Nanobody substitutions against an SRPBCC domain-containing protein

The target is an SRPBCC domain-containing protein: MKEKFVIQVLLKTSAKVLESKISTPAGLGEWFCEDVNEREGHYFFKWDNHEEKAALLAHKPFQFIRFKWSEDEENNLDTFFEIATEKDALTSNITLVITDFSYPEDKDNSVMMWEQQIVKLRRLIGS

The starting nanobody, numbered sequentially along its chain, is: EVQLVESGGGLVQPGGSLTLSCAASGFTFSRYAMAWYRQAPGKKRELVAGIDFLGVKLYMDSVKGRFTISRDNAKNSVYLQMNSLRAEDTAVYYCATDDREIVVFYEGDPSFDLWGQGTLVTVSS

A model of the two together, with the target as the first chain:
């Protein structure tokens, strides 16, 4: 059974810049993976030697974007992955909130992969 | 010495309330995310609630609406207000933290670096 984990990261960036990087195929292709194509609500995330397909479940601009891996849907797993943002009313800081699921034996590796992607995002936005 | 010390546990009737406290010492508390975990007899530790250094809160579904996490950086303390307690809330409750730029809350048993010794909460009719 897959277990939920949540990653929180403080980013010093504008909401508009961050939204453009997390909610568009072009933006995601700059940090999340190597290239992204979207067709009729299906996202094709590409890495060197493989591609992973996900369905867009929901998008609320400046709040979150949520996806479902097609493999998980095919296996009837109650999962998703989500990139959300929370703005601090008193500062220019934004908390990036990532929700994802992994098998217990894979969770350290899954978190490490997100950490590497987040390093790329920070470099991209100058945070 | 770096320490986390939980307190406030005890015996309570179903539907009752308790407030747990976790006092931190030996590190810069305001820079750390804090979490409450619990472990019932014969079960793995599970996440209850987390709070980051900006005060952004996370709750597991089983406690959402009944428990409230909060922090007081001036007192180097994190709190868990537990309302509408149920027998399944019986567990040893631990506070925990990890000094990382990226804060991770696991639903399952985590590999955090710093843990308290725990405080027992018993909910019994």
């Amino acid at each position: 059974m897959k277990e939920k984990f949540v990653i929180q990261v403080l980013l010093k960036t504008s909401a508009k810049v961050l939204e453009s990087k997390i909610s568009t195929p072009a933006g995601l292709g700059e940090w999340f993976c190597e290239d992204v194509n979207e067709r009729e609500g299906h996202y094709f995330f590409k890495w060197d030697n493989h591609e992973e397909k996900a369905a867009l479940l929901a998008h609320k601009p400046f709040q979150f974007i949520r996806f479902k891996w097609s493999e998980d849907e095919e296996n009837n797993l109650d999962t998703f992955f989500e990139i959300a943002t929370e703005k601090d009313a008193l500062t220019s800081n934004i908390t990036l909130v990532i929700t994802d699921f992994s098998y217990p034996e894979d969770k350290d590796n899954s978190v490490m992969m997100w950490e590497q992607q987040i390093v790329k995002l920070r470099r991209l936005i100058g945070s | 010495e770096v320490q986390l010390v939980e307190s406030g546990g005890g015996l309570v009737q179903p539907g009752g309330s308790l407030t747990l406290s976790c006092a931190a010492s030996g590190f810069t508390f305001s820079r750390y995310a804090m979490a409450w975990y619990r472990q019932a007899p014969g079960k793995k530790r599970e996440l209850v609630a987390g709070i980051d250094f900006l005060g952004v809160k996370l709750y597991m579904d089983s406690v959402k609406g009944r428990f409230t996490i909060s922090r007081d950086n001036a007192k180097n303390s994190v709190y868990l207000q537990m309302n509408s307690l149920r027998a399944e809330d019986t567990a040893v409750y631990y506070c925990a933290t990890d000094d990382r730029e990226i804060v991770v809350f696991y639903e399952g048993d985590p590999s955090f670096d710093l843990w308290g010794q725990g405080t027992l909460v018993t909910v019994s009719s």

Nothing here is measured in the lab; all structures and binding effects are computational predictions.

Is the binder substitution Tyr106Lys positive, negative or null for affinity? Prediction: negative, most likely. In the starting design, this CDR3 tyrosine rests against the target's Phe5, Lys107 and Val111. With lysine, the binder cannot be placed reliably. A flexible, positively charged chain is probably a poor replacement for a flat ring on this partly nonpolar patch. The starting design remains the current lead.

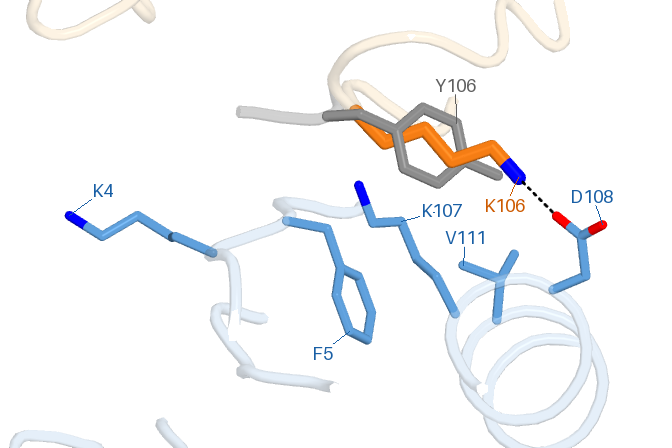
Tyr106Lys near target Phe5, Lys107 and Val111, with the old side chain gray, the new one orange and target residues blue. These views use one predicted model apiece and draw its polar contacts as dashes; the text goes by what most predictions agree on, which may be fewer bonds.

Should Leu58Ile + Tyr106Arg be considered a gain-of-binding variant? Prediction: no, binding is about neutral. In CDR2, isoleucine meets target Val6 as leucine does. Arginine still lies against target Phe5 and Lys107, giving up Val111 but forming a salt bridge with target Asp108. Meanwhile, binder Glu107 loses its hydrogen bonds and packing with target Lys4. Gains and losses may cancel, and the pair is not kept.

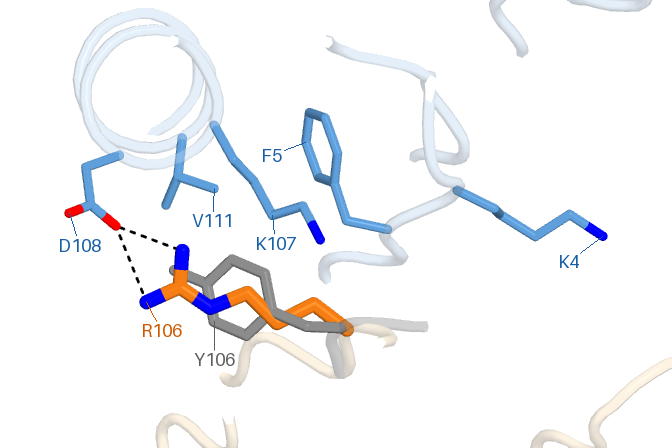
Tyr106Arg with target Lys4, Phe5, Lys107, Asp108 and Val111.

True or false: relative to the current lead, Val56Gln would favor binding? Prediction: false; binding would be essentially unaffected. This CDR2 valine only grazes target Gln8, Glu86 and Thr95. The longer glutamine reaches Glu86 to pack and hydrogen-bond, but binder Leu54 loses contact with target Leu10, perhaps offsetting the benefit. Valine stays.

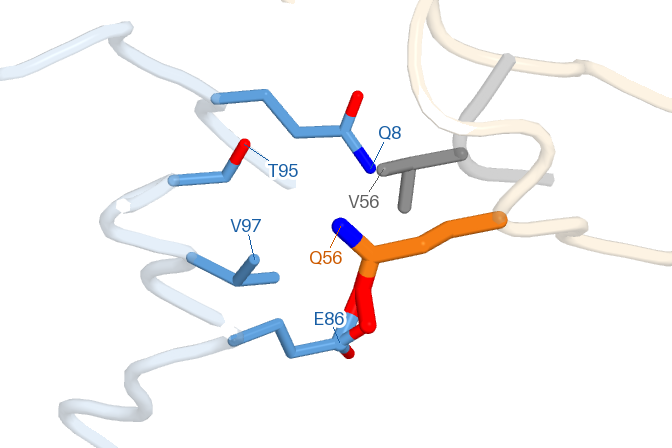
Val56Gln with target Gln8, Glu86, Thr95 and Val97.

Could Leu54Pro + Phe105Val cost the binder some of its grip? Prediction: yes, the grip loosens. In the current lead, Leu54 touches target Leu10, while Phe105 in CDR3 pairs its backbone with target Val6 and lies against Gln8. The variant has no dependable bound structure. Both substitutions shrink a packing side chain, and proline also constrains the backbone, so either could be responsible.

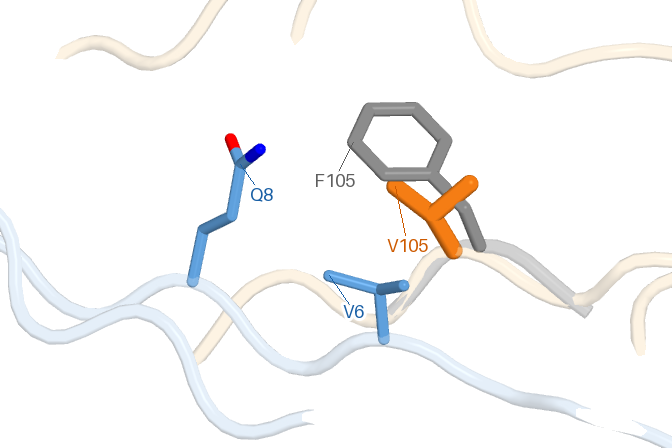
Phe105Val with target Val6 and Gln8.

Is Val103Glu + Tyr106Leu better, worse or a tie? Prediction: far worse. Binder Val103 normally hydrogen-bonds backbone to backbone with Gln8 in a target strand. Glutamate is less suited to strand geometry, and leucine removes the ring that covers target Phe5, Lys107 and Val111. Both may hurt, but with no trustworthy model of the complex, this is only inference.

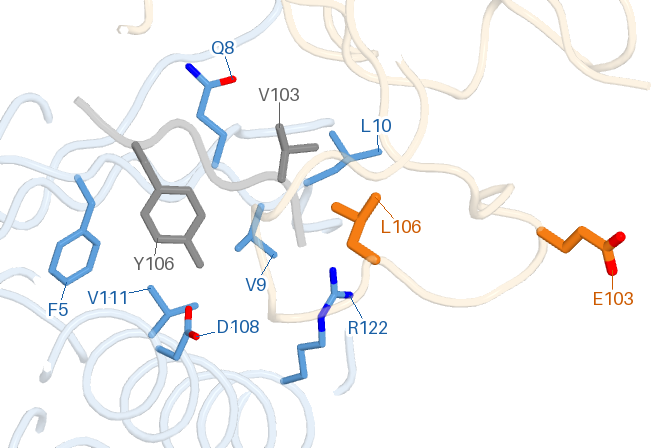
Val103Glu + Tyr106Leu laid onto the earlier design's pose, near target Phe5, Gln8, Val111 and Arg122.

How does Val103Tyr rate for affinity: positive, negative or null? Prediction: most likely negative. The binder's placement again becomes uncertain. Tyrosine could in principle make the same backbone bond to target Gln8, so that contact does not explain the loss. Compact, beta-branched valine may simply hold this part of CDR3 in a better shape.

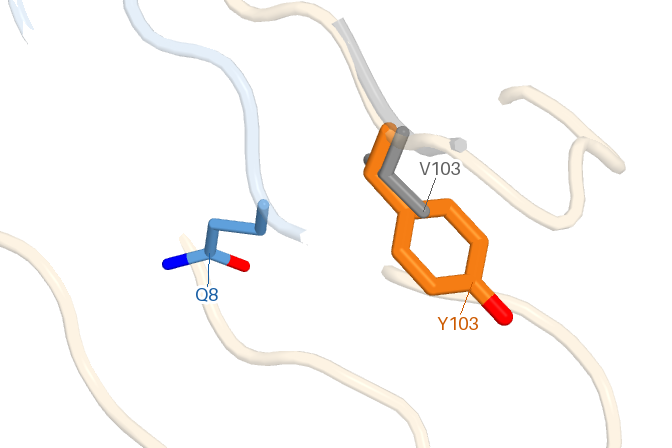
Val103Tyr beside target Gln8.

Does Val104Thr + Glu107Asp count as a gain-of-binding variant? Prediction: no, it loses binding. Binder Val104 sits against the nonpolar Ile7 and Val111 of the target, and binder Glu107 holds target Lys4 through packing and hydrogen bonds to its backbone. No clear binding arrangement emerges for the variant. Threonine brings a hydroxyl to a greasy spot and aspartate shortens the reach of position 107, and either might contribute.

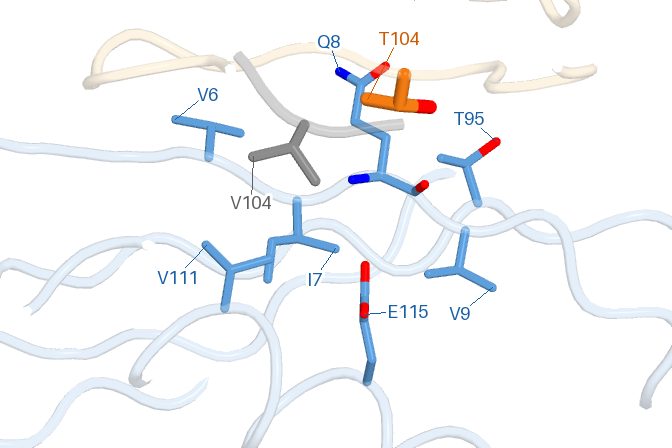
Val104Thr laid onto the earlier design's pose, near target Ile7, Val111 and Glu115.

True or false: Val104Ser would favor binding over the current lead? Prediction: false; it would disfavor binding. This trial changes position 104 alone, and the modelled complex is again unreliable. Small, polar serine probably cannot replace valine's hydrophobic contact with target Ile7 and Val111. The starting design still leads.

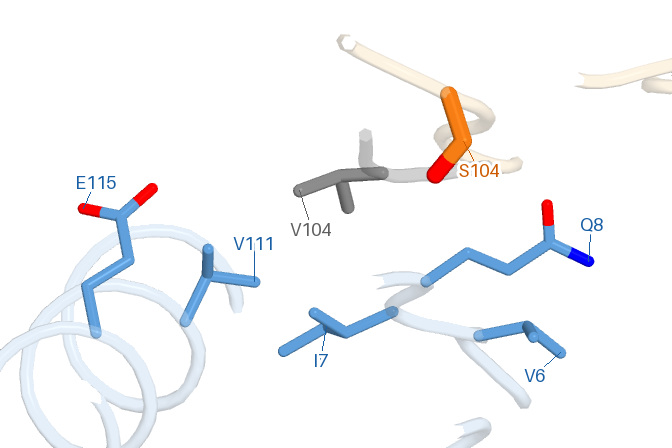
Val104Ser overlaid on the earlier design's pose, near target Ile7, Val111 and Glu115.

Could Gly108Tyr cost the binder some of its grip on the target? Prediction: no, the grip tightens greatly. This CDR3 glycine hardly reaches target Glu3, whereas tyrosine packs against it and makes a backbone hydrogen bond to target Lys107. Elsewhere, binder Lys44 gains a salt bridge with target Glu3 and binder Tyr106 a hydrogen bond to target Asp108, although the bridge from binder Arg100 to target Glu115 disappears. Tyrosine plausibly adds contact surface while steadying a flexible loop. This variant becomes the current lead.

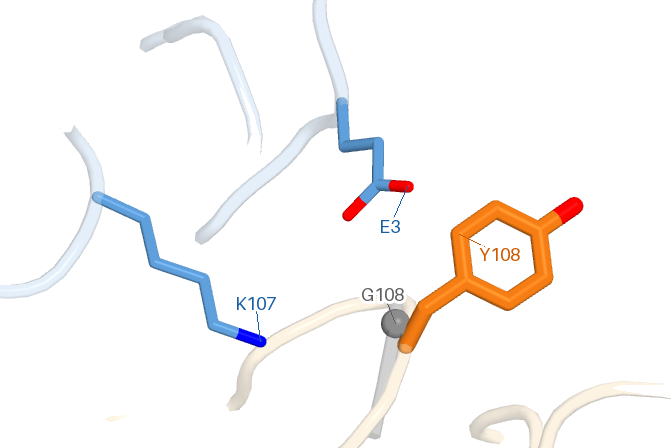
Gly108Tyr with target Glu3 and Lys107.

Which tag fits Val56His + Tyr108Arg: better, worse or tie? Prediction: far worse. Histidine trades valine's packing on target Thr95 for a hydrogen bond. Arginine keeps the contacts with target Glu3 and Lys107, and binder Arg100 regains its salt bridge, but binder Tyr106 comes off target Phe5. That lost aromatic contact may matter, though the trial cannot separate the two substitutions. Neither is kept.

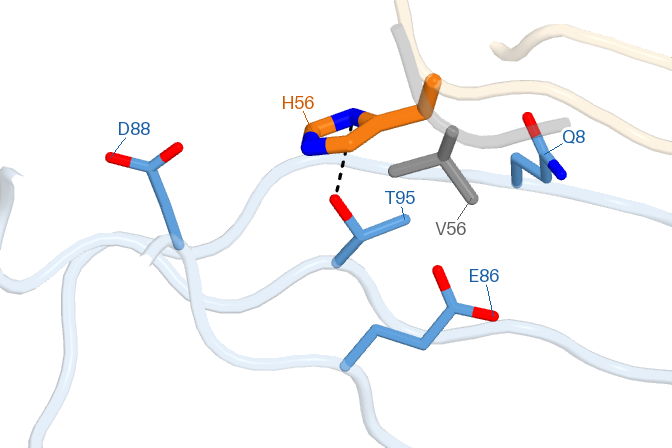
Val56His with target Gln8, Glu86, Asp88 and Thr95.

Is Lys57Pro + Leu58Ile positive, negative or null for affinity? Prediction: positive, most likely. Binder Lys57 has no consistent partner on the target, and proline only brushes target Gln8. Isoleucine keeps the contact with target Val6 and extends to Gln8. Nearby, binder Asp52 now packs against that glutamine and hydrogen-bonds to target Thr95, while the backbone of binder Val56 bonds to the glutamine too. Proline may stiffen CDR2 in a helpful shape, but it is never tested alone. Both substitutions join the current lead.

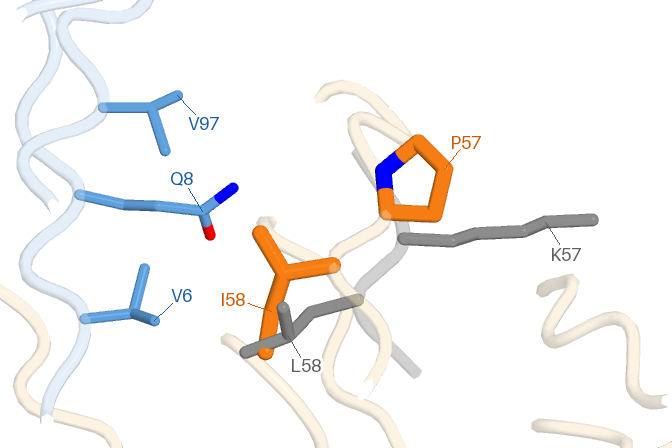
Lys57Pro + Leu58Ile with target Val6, Gln8 and Val97.

Should Tyr108Gly be considered a gain-of-binding variant? Prediction: no, it loses a great deal of binding. Returning to glycine removes the backbone bond to target Lys107 and nearly all contact with target Glu3. Farther away, binder Val56 lets go of target Gln8 and Thr95, and binder Ile102 of target Ile118. This single change suggests that the tyrosine helps seat the wider interface, and it stays.

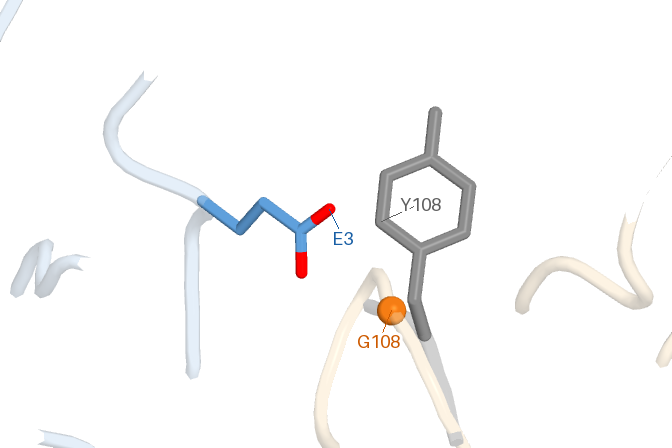
Tyr108Gly beside target Glu3.

True or false: relative to the current lead, Val56Arg + Tyr108Asn would favor binding? Prediction: false; it would strongly disfavor binding. Arginine loses the backbone bond to target Gln8 and only skims Glu86 and Thr95. Binder Asp52 loses its bond to target Thr95, and the framework residues Met60 and Asp61 lose their packing and salt bridge with target Lys4. Asparagine retains the contacts with target Glu3 and Lys107. A poorly fitting arginine, the missing ring or both could be the cause, and the current lead stands.

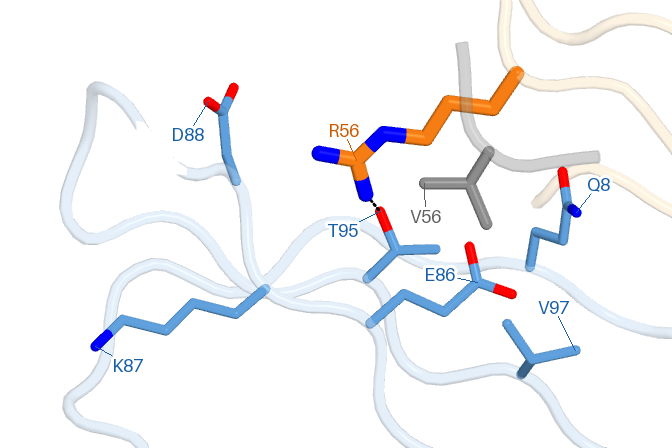
Val56Arg with target Gln8, Glu86, Asp88 and Thr95.

Could Phe105Tyr weaken the binder's grip? Prediction: no, the grip tightens. Tyrosine preserves the backbone pairing with target Val6 and the packing against Val6 and Gln8, and adds a hydrogen bond to Gln8. Binder Asp109 swaps its backbone bond to target Lys107 for a salt bridge, while binder Lys44 loses its bridge to target Glu3. A ring with a hydroxyl seems well matched to this half-polar surface. The substitution is carried forward.

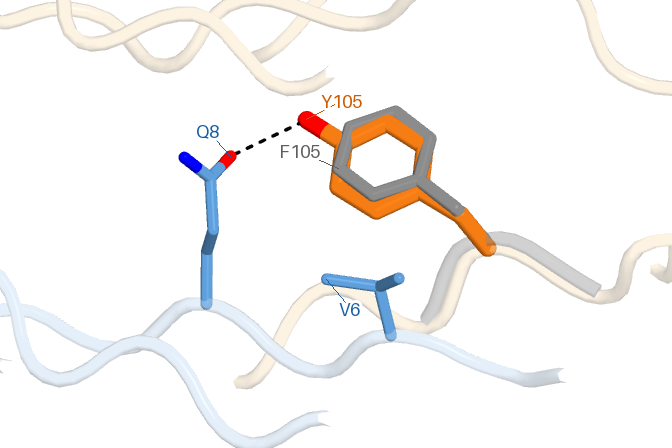
Phe105Tyr with target Val6 and Gln8.

Is Glu107Ile + Tyr108Arg better, worse or a tie? Prediction: far worse. In the current lead, these neighboring CDR3 residues hold target Glu3, Lys4 and Lys107. Replacing both leaves no convincing bound arrangement. Removing an acid and adding a positive charge near two target lysines may be unfavorable, as may losing the ring. The pair is dropped.

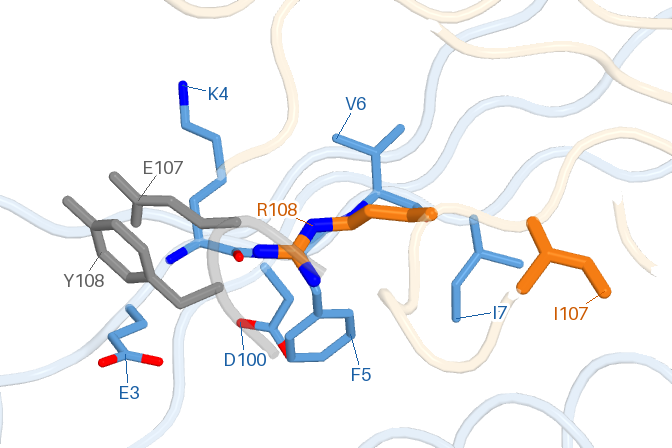
Glu107Ile + Tyr108Arg laid onto the earlier design's pose, near target Glu3, Lys4 and Phe5.

The best design overall carries Lys57Pro + Leu58Ile + Phe105Tyr + Gly108Tyr. Its interface is modelled with confidence, and it is predicted to bind far better than the start.

Its sequence is: EVQLVESGGGLVQPGGSLTLSCAASGFTFSRYAMAWYRQAPGKKRELVAGIDFLGVPIYMDSVKGRFTISRDNAKNSVYLQMNSLRAEDTAVYYCATDDREIVVYYEYDPSFDLWGQGTLVTVSS

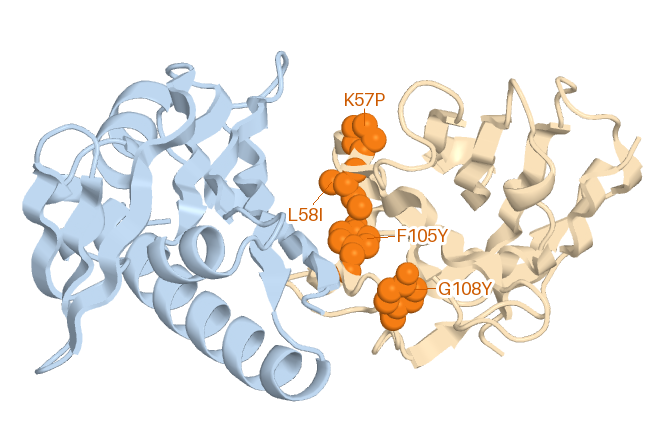
The final complex, with the target pale blue, the binder pale orange and side chains that differ from the start as orange spheres.

The predictions favor a CDR3 that runs along the target's strand, with binder positions 103, 105 and 107 pairing with the backbone of target Gln8, Val6 and Lys4. They prefer compact valine at 103, nonpolar valine at 104, and tyrosine at 105 and especially 108. Tyrosine also suits 106, where it covers target Phe5 and Val111, although arginine ties when paired with Leu58Ile. Binder Glu107 appears worth keeping, but is only changed in pairs. In CDR2, the favored combination is Val56, Pro57 and Ile58, with the loop lying against target Val6, Gln8 and Thr95.

The same predictions argue against tyrosine at binder position 103, serine at 104, lysine at 106 and, above all, glycine at 108. Arginine and asparagine at 108 also fare badly, though always alongside another substitution. A new hydrogen bond or salt bridge alone does not ensure a predicted gain; the favored variants add polar contacts while preserving the packing and backbone pairing around them.